Edits to a minibinder against a BsuPI domain protein

The target was an intracellular proteinase inhibitor BsuPI domain-containing protein from Haloprofundus marisrubri, possibly a single domain of it. Its site consisted mainly of strands, with one exposed edge available to pair with a strand of the 74-residue binder.

Target sequence: MCTSVAGCTSFGDSRTTTGQSARVTIVLENPSDTEQRYEIEVVWGEGNRSQFSGVLQPAASDVEMLATTGTAPESATFFVGAANSGQSGTWNPTDCPDYRVDAVIENGNPSFETTCQV

Starting binder: MIRYDFKITVKYKYKGEDKINTKEYSFVAYYEEDKKEDANEILLKLYEKILKLFKKKELEVIQLRIKAKIEKSN

Co-folded model of the target and the binder:
């Protein structure tokens, strides 16, 4: 039982109202000398789906950040597609609320490395 | 100078309502090449500003997307 005292900031109700958001930062790089098309899909849990496409100019990079609020799901899926293949991964946004994907697209094929930034 | 071309999409709703609304922003900003601030740091600051703005308006943000095209400028 929390005992209220005058100097006590155990107004703990404010602590219980703090939501946890989850985000993913996707860095896409094209180190080649030709344009590279890409497609990205992110599925948060079983419901929220985001799908994007674009074109990376030679030697260019694009950065995208996707964020959701409320209770982070326990599973999310990330997909990167290019002209010749696609690759996917899964992470737990509850364990890693700030996820990073570094994708390189060469000759129509994606490769990526992932990092938990928290 | 490094040029960032931003496109931002915010999906939000009013408190107590189920309808999802969308707000979009588009703008360009320039940063010095000799700064150590990287793209992730810049996007995180923008993310926090947007969340603060919507919280002040008592709007619930459901989803936030920030896209930046990054190129060197003359």
């Amino acid at each position: 039982m929390c005992t209220s005292v005058a100097g006590c900031t155990s107004f703990g109700d404010s602590r219980t109202t703090t939501g946890q958001s989850a985000r993913v930062t996707i860095v896409l790089e094209n180190p080649s000398d030709t344009e590279q098309r890409y497609e990205i899909e992110v599925v948060w849990g079983e419901g929220n789906r985001s799908q994007f496409s674009g074109v990376l100019q030679p030697a260019a990079s694009d950065v995208e950040m996707l964020a959701t609020t409320g209770t982070a799901p326990e599973s999310a899926t990330f997909f990167v597609g290019a002209a010749n293949s696609g690759q996917s991964g899964t992470w737990n946004p509850t364990d890693c609320p700030d996820y990073r994907v570094d994708a390189v697209i060469e000759n129509g094929n994606p490769s990526f490395e992932t990092t938990c930034q928290v | 100078m490094i040029r960032y071309d931003f496109k931002i999409t915010v999906k939000y709703k009013y408190k107590g309502e189920d309808k999802i609304n969308t707000k979009e922003y588009s703008f360009v900003a320039y940063y010095e090449e000799d700064k150590k601030e990287d793209a992730n740091e810049i996007l995180l600051k923008l993310y926090e500003k947007i969340l603060k703005l919507f919280k002040k308006k008592e709007l619930e943000v459901i989803q936030l997307r920030i896209k930046a095209k990054i190129e060197k400028s003359n």

In the starting design, binder strand 3 ran antiparallel to that edge, with backbone hydrogen bonds joining binder L64, I66 and A68 to target A67, M65 and V63, respectively. Binder R65 and K67 formed salt bridges with target E64. From helix 1, L43 packed against target V63 and M65, Y47 lay against M65 and A67, and N40 hydrogen-bonded to T25 and Q117.

All structures and outcomes were computed, and none was measured in an experiment. Each design was made from the best one so far, called the current lead, and compared with it. Edits always refer to the binder.

1. I66Y was predicted to bind worse. Binder I66 had paired through its backbone with target M65, in the middle of strand 3, and with tyrosine there the complex could not be modelled with confidence. A large ring may not fit at this point. The starting design remained the current lead.

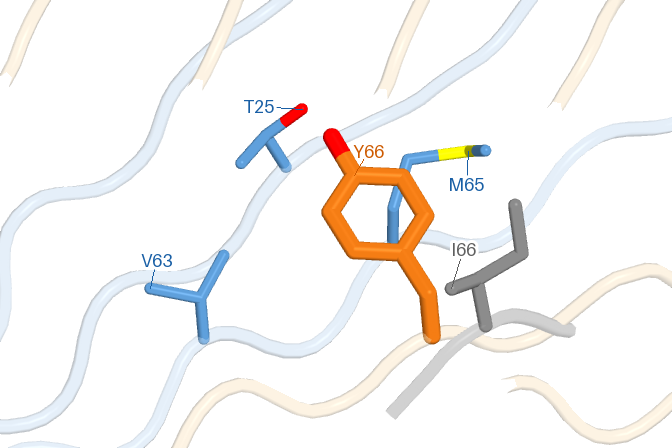
The I66Y edit near target T25, V63 and M65, with the old side chain in gray, the new one in orange and target residues in blue. Here and below, any dashes link polar atoms that lie close in one sampled model; the text counts only contacts that most of the models share.

2. With I66F/I70M, the modelled interface deteriorated. Binder I66 had paired with target M65, whereas I70 had only grazed S61 and V63, and no reliable placement emerged after the edits. A second failure with an aromatic residue at 66 was consistent with limited room, although the methionine may have contributed. Neither edit was kept.

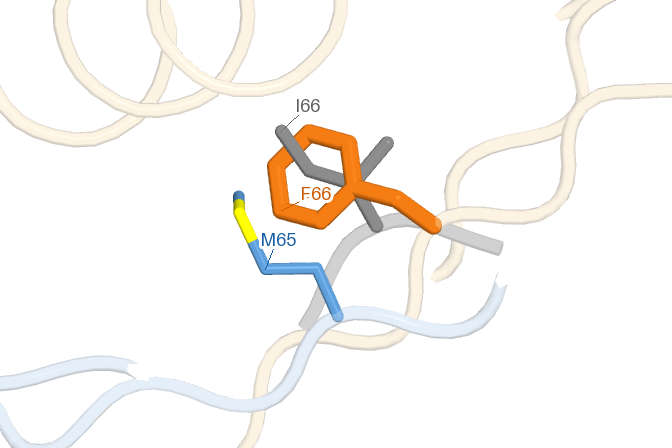
The I66F edit beside target M65.

3. I66V left predicted binding about the same. Valine preserved the backbone pairing with target M65, and binder L44 came to pack against that methionine. Like isoleucine, valine is compact, β-branched and well suited to a strand, which may explain why it was tolerated. The current lead was retained.

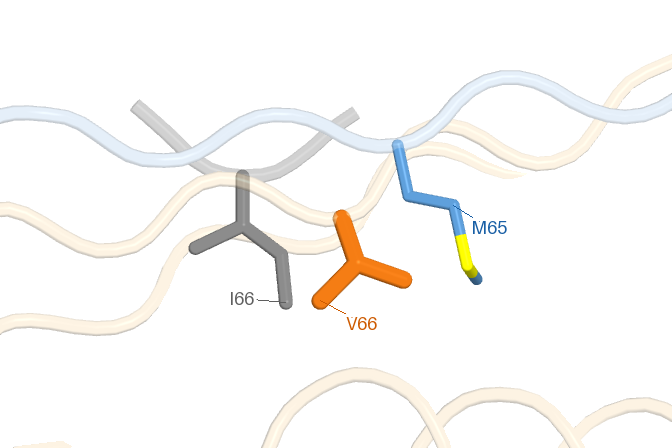
The I66V edit next to target M65.

4. The modelled interface deteriorated with N40R/L64Y. Binder N40 had hydrogen-bonded to target T25 and Q117, and L64 had paired with A67, but the edited binder had no dependable docked position. Both replacements added bulk, one in the helix and one in the strand, and their effects could not be separated. Both were dropped.

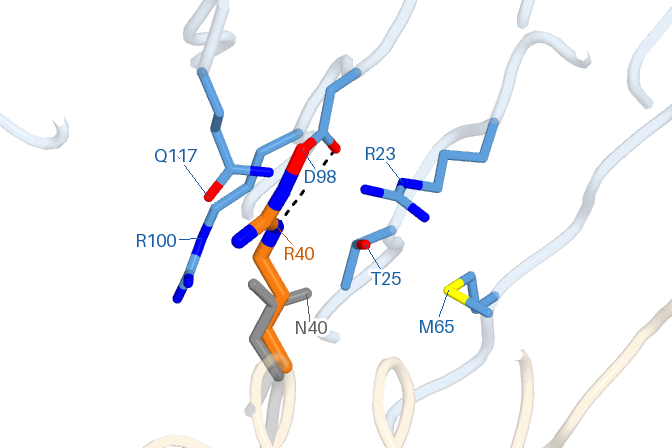
The N40R edit among target R23, T25, M65, D98, R100 and Q117.

5. I62R made no appreciable difference to the modelled interface. Binder I62, near the start of strand 3, had made a backbone hydrogen bond to target T68, while arginine only brushed A67, T68 and T69. That bond therefore seemed dispensable, and the new charge found no partner. The edit was not adopted.

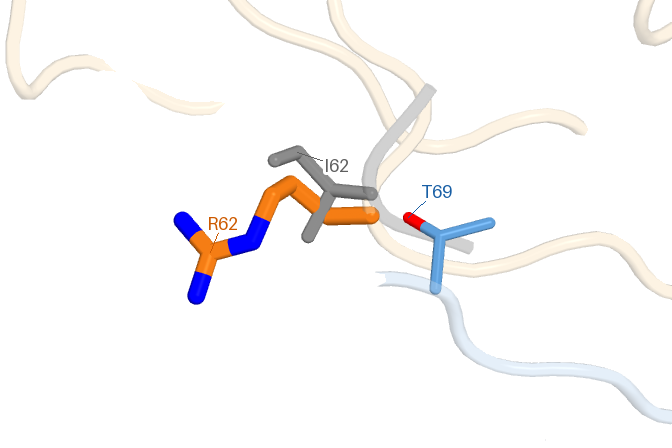
The I62R edit near target T69.

6. For R65T/K67R, predicted binding was essentially unchanged. Threonine at 65 still packed on target F52 but gave up the arginine's contact with L66 and its salt bridge to E64. Arginine at 67 kept the lysine's salt bridge to E64 and added hydrogen bonds to target Y38 and the backbone of S53, while binder Y47 gained packing on Q20. Gains and losses may have cancelled, and the current lead stood.

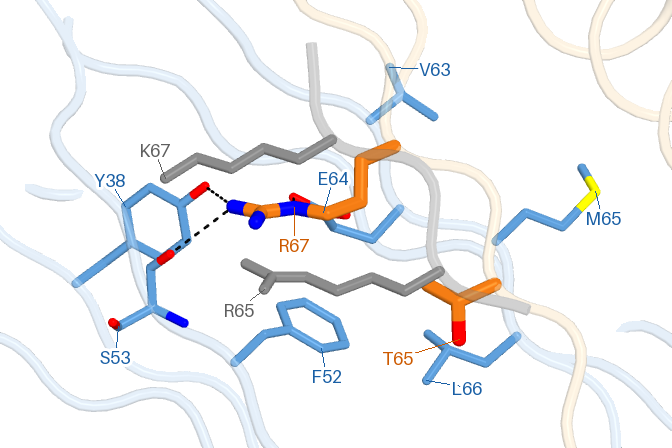
The R65T/K67R edits with target Y38, F52, S53, E64 and L66.

7. L64I/I70V also left the modelled interface about level. Isoleucine at 64 maintained the backbone pairing with target A67. At the far end of the strand, where binder I70 had made only glancing contact, valine formed a backbone hydrogen bond with target S61. This longer pairing brought no clear net benefit, and the edits were set aside.

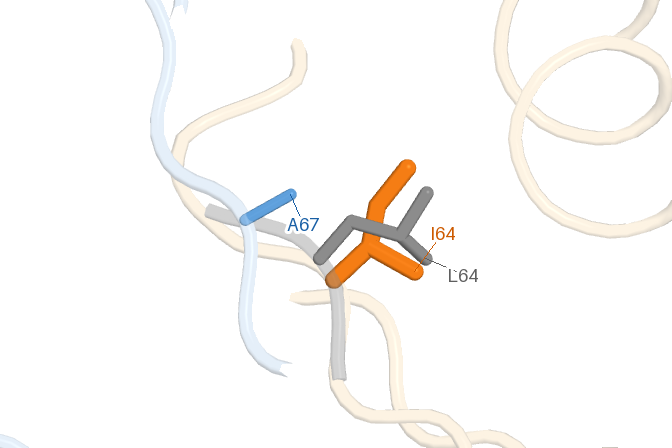
The L64I edit beside target A67.

8. L64V was predicted to bind better. The backbone pairing with target A67 persisted, and the neighbouring binder Q63 gained packing against target L66. Valine favors strand geometry more than leucine does, but so does isoleucine, which had given no gain alongside I70V. Its smaller size may therefore have helped the strand to settle. This design became the current lead.

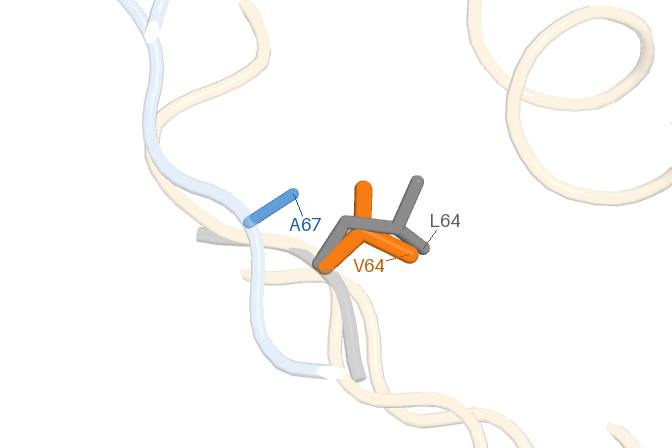
The L64V edit opposite target A67.

9. Under Y47E/V61N/Q63M/I70N, the modelled interface deteriorated sharply. In the current lead, binder Y47 hydrogen-bonded to target S21 and packed on M65 and A67. Along the strand, V61 made a backbone bond to target T69, Q63 packed on L66, and I70 paired with S61 and lay against V63. No credible complex was obtained after the edits. Putting a charge in place of a ring on a nonpolar surface was a plausible cause, as was introducing asparagine, a poor strand former, at both ends. No edit could be singled out, and all were discarded.

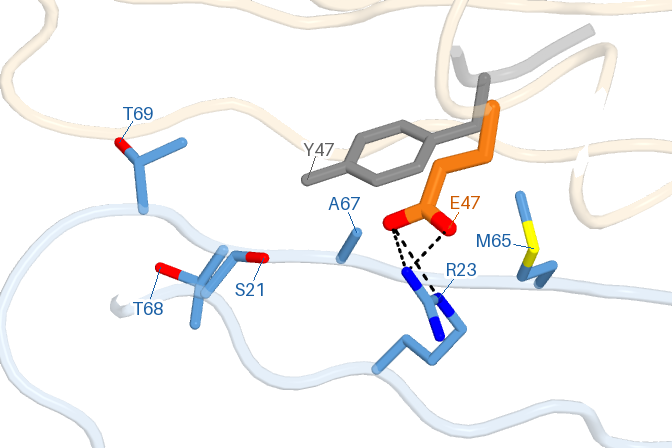
The Y47E edit with target S21, R23, M65, A67, T68 and T69.

10. K67S improved the modelled interface. In the current lead, binder K67 packed on target E64, formed a salt bridge with it, and hydrogen-bonded to Y38 and the backbone of S53. Serine made just a hydrogen bond to E64, so the contacts did not account for the gain. A short polar group may have been less costly to hold in place than a long, flexible one. The edit was carried forward.

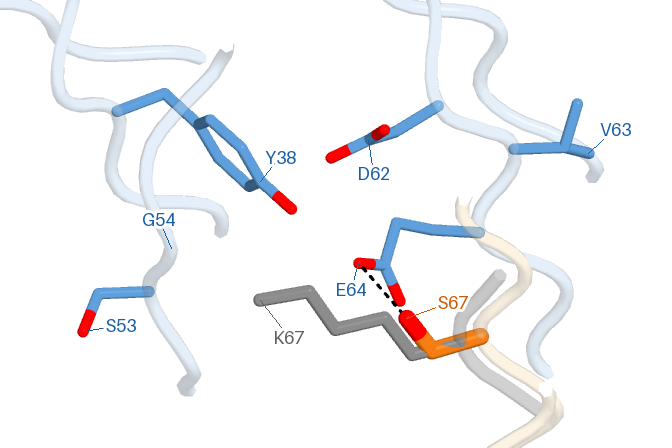
The K67S edit near target Y38, S53 and E64.

11. The design carrying N40K/L46V was predicted to bind better. Binder N40 had by then only slight contact with the target. Lysine packed on target T25 and Q117, hydrogen-bonded to Q117 and formed a salt bridge with D98, despite lying near the like charge of R23. Position 46 in the same helix made no lasting contact before or after, and binder L44 gained packing on target M65. The lysine offered the more direct explanation, but it was not tested alone. Both edits entered the current lead.

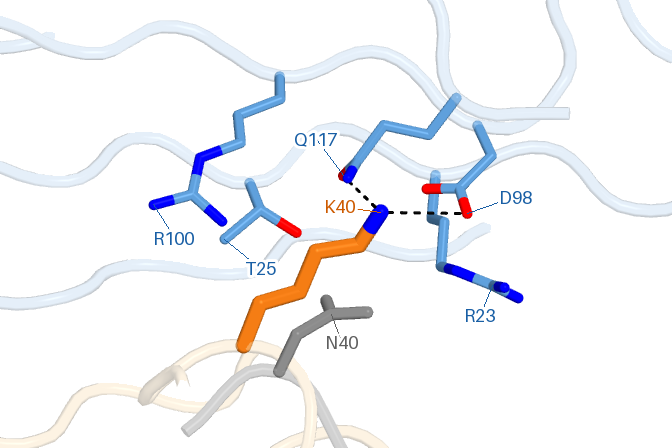
The N40K edit among target R23, T25, D98, R100 and Q117.

12. With K7R/A39S/L43A/S73I, the modelled interface improved again. Positions 7, in strand 1, and 73, at the end of strand 3, stayed out of regular contact with the target. Serine at 39 lightly touched target V27 as well as V63, and alanine at 43 still packed on V63 and M65. Binder K69 gained a hydrogen bond to the backbone of target V55, and I70 gained packing on D62. A smaller residue at 43 may have let the binder sit closer, though the credit could not be assigned. All four edits were kept.

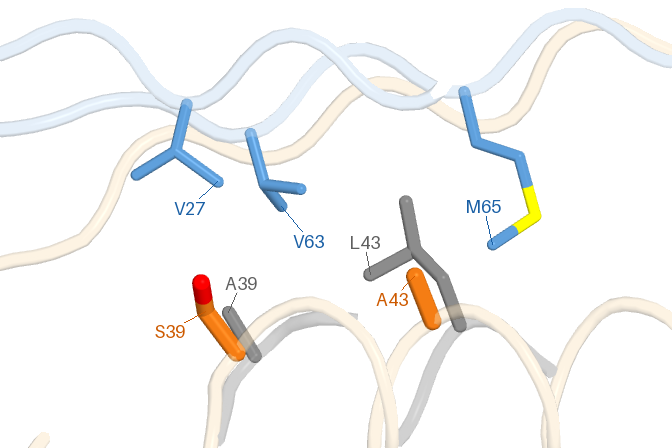
The L43A and A39S edits facing target V27, V63 and M65.

13. I62Y neither helped nor harmed predicted binding. Tyrosine kept the backbone pairing that binder I62 now made with target T69, though a further bond to that residue disappeared. Binder Y47 also lost its packing on target Q20, and K69 its salt bridge to D62. The ring added no steady contact of its own, and the current lead was unchanged.

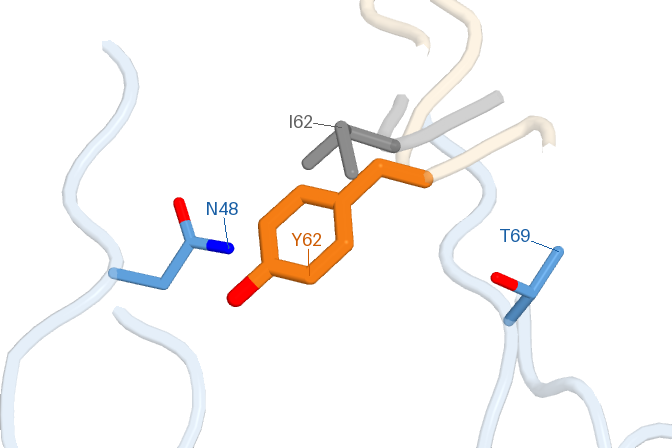
The I62Y edit near target N48 and T69.

14. After I70T, the modelled interface was much as before. Binder I70 had paired with the backbone of target S61 and packed on S61, D62 and V63. Threonine retained the packing on S61 and hydrogen-bonded to S61 and D62. Binder S39 gained bonds to S61 and Q63 gained packing on T68, but Q63 lost a bond to S50, and K69 lost its links to V55 and D62. One set of contacts apparently substituted for another, and the edit was not retained.

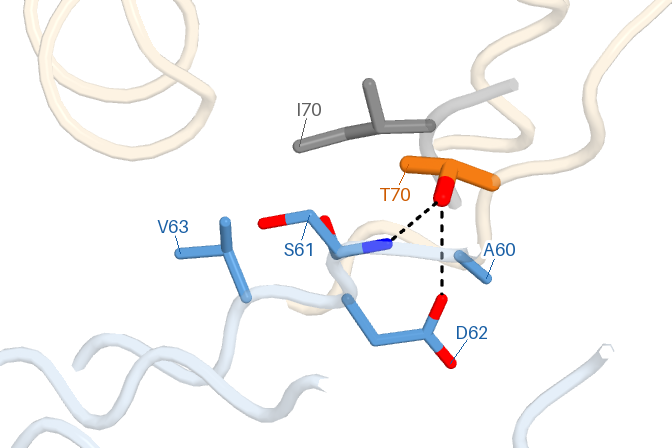
The I70T edit beside target A60, S61, D62 and V63.

15. R65M/I66L was predicted to bind far worse. Methionine at 65 kept the arginine's packing on target F52 and added L66, while leucine at 66 preserved both pairing and packing with M65. Elsewhere, binder L44 lost contact with target R23, Y47 with Q20, and Q63 its bond to S50. The last two losses had each been tolerated earlier, so the contacts explained the size of the drop poorly. Losing the β-branch at 66 or the charge at 65 may have mattered. Both edits were rejected.

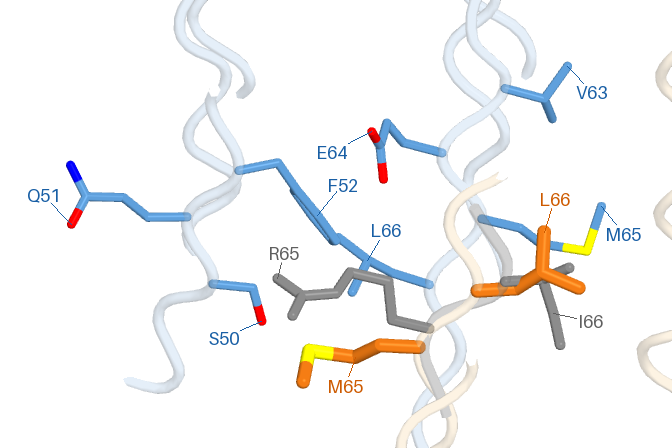
The R65M/I66L edits with target S50, F52, E64, M65 and L66.

16. A68R caused a large deterioration of the modelled interface. Binder A68 had paired with the backbone of target V63, but with arginine the binder shifted and this residue merely skimmed Q57, A60, S61 and D62. Binder D38 lost its salt bridge to target R100, and K40 left T25 and R23 to lie near the like charge of R100. The long, charged side chain probably could not fit where alanine had. The current lead was kept.

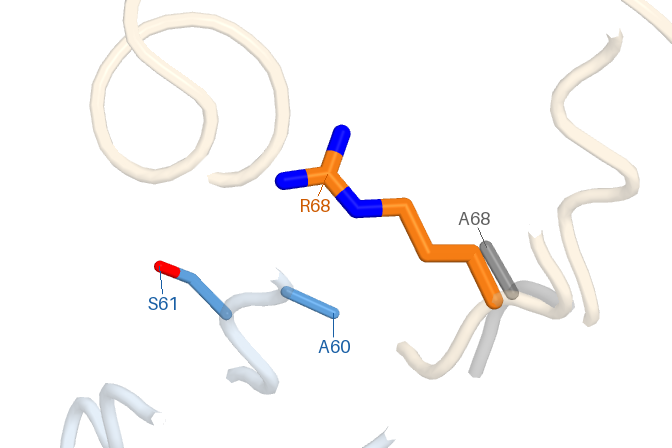
The A68R edit near target A60 and S61, with the old binder laid onto the new pose.

17. I62F had little effect on predicted binding. Like tyrosine, phenylalanine kept the backbone pairing with target T69 while losing the additional bond to it. Similar outcomes with arginine and both aromatic residues suggested that the side chain at 62 contributed little. The edit was not taken forward.

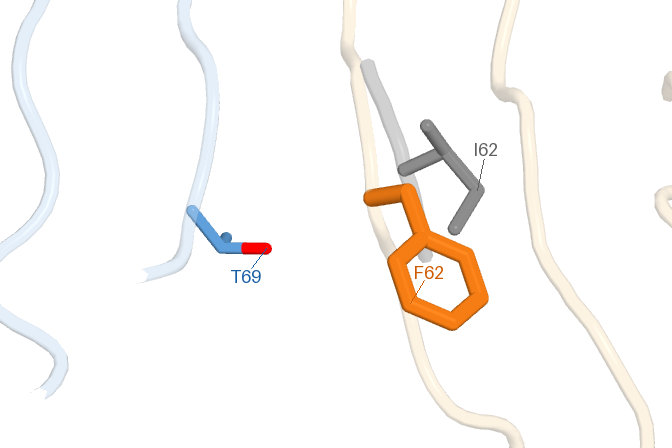
The I62F edit next to target T69.

The best design overall was design 12, which carried K7R/A39S/N40K/L43A/L46V/L64V/K67S/S73I. It was predicted to bind far better than the starting design, and its interface was modelled with confidence.

Final binder: MIRYDFRITVKYKYKGEDKINTKEYSFVAYYEEDKKEDSKEIALKVYEKILKLFKKKELEVIQVRISAKIEKIN

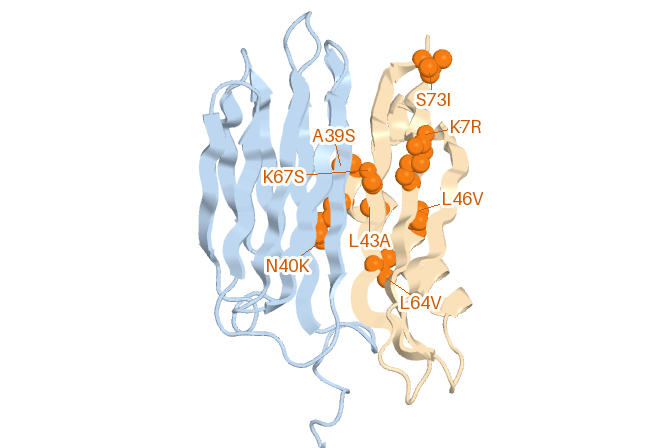
The whole final complex, with the target in pale blue, the binder in pale orange and side chains that differ from the start as orange spheres.

The predictions favored a binder that paired a strand along the target's edge, with binder positions 62, 64, 66, 68 and 70 opposite target T69, A67, M65, V63 and S61. The central positions suited compact nonpolar side chains: valine at 64, isoleucine or valine at 66, and alanine at 68. The ends were more permissive, accepting large residues at 62 and threonine at 70. On the strand's other face, serine was preferred to lysine at 67, beside target E64. The best design also kept Q63 against target S50 and L66, R65 on F52, and K69 paired in charge with D62.

In the helix, the favored arrangement covered target V63, M65 and A67 with alanine at 43 and tyrosine at 47. It placed charges opposite their partners, with binder K40 at target D98 and binder D38, in the preceding loop, at R100. The support for K40 and A43 came from combined edits only.

The clearest thing to avoid was bulk in the middle of the paired strand, as with tyrosine at 66 or arginine at 68. Phenylalanine or leucine at 66, tyrosine at 64 and glutamate at 47 were also suspect, though each appeared only alongside other edits. Added contacts did not by themselves ensure better predicted binding.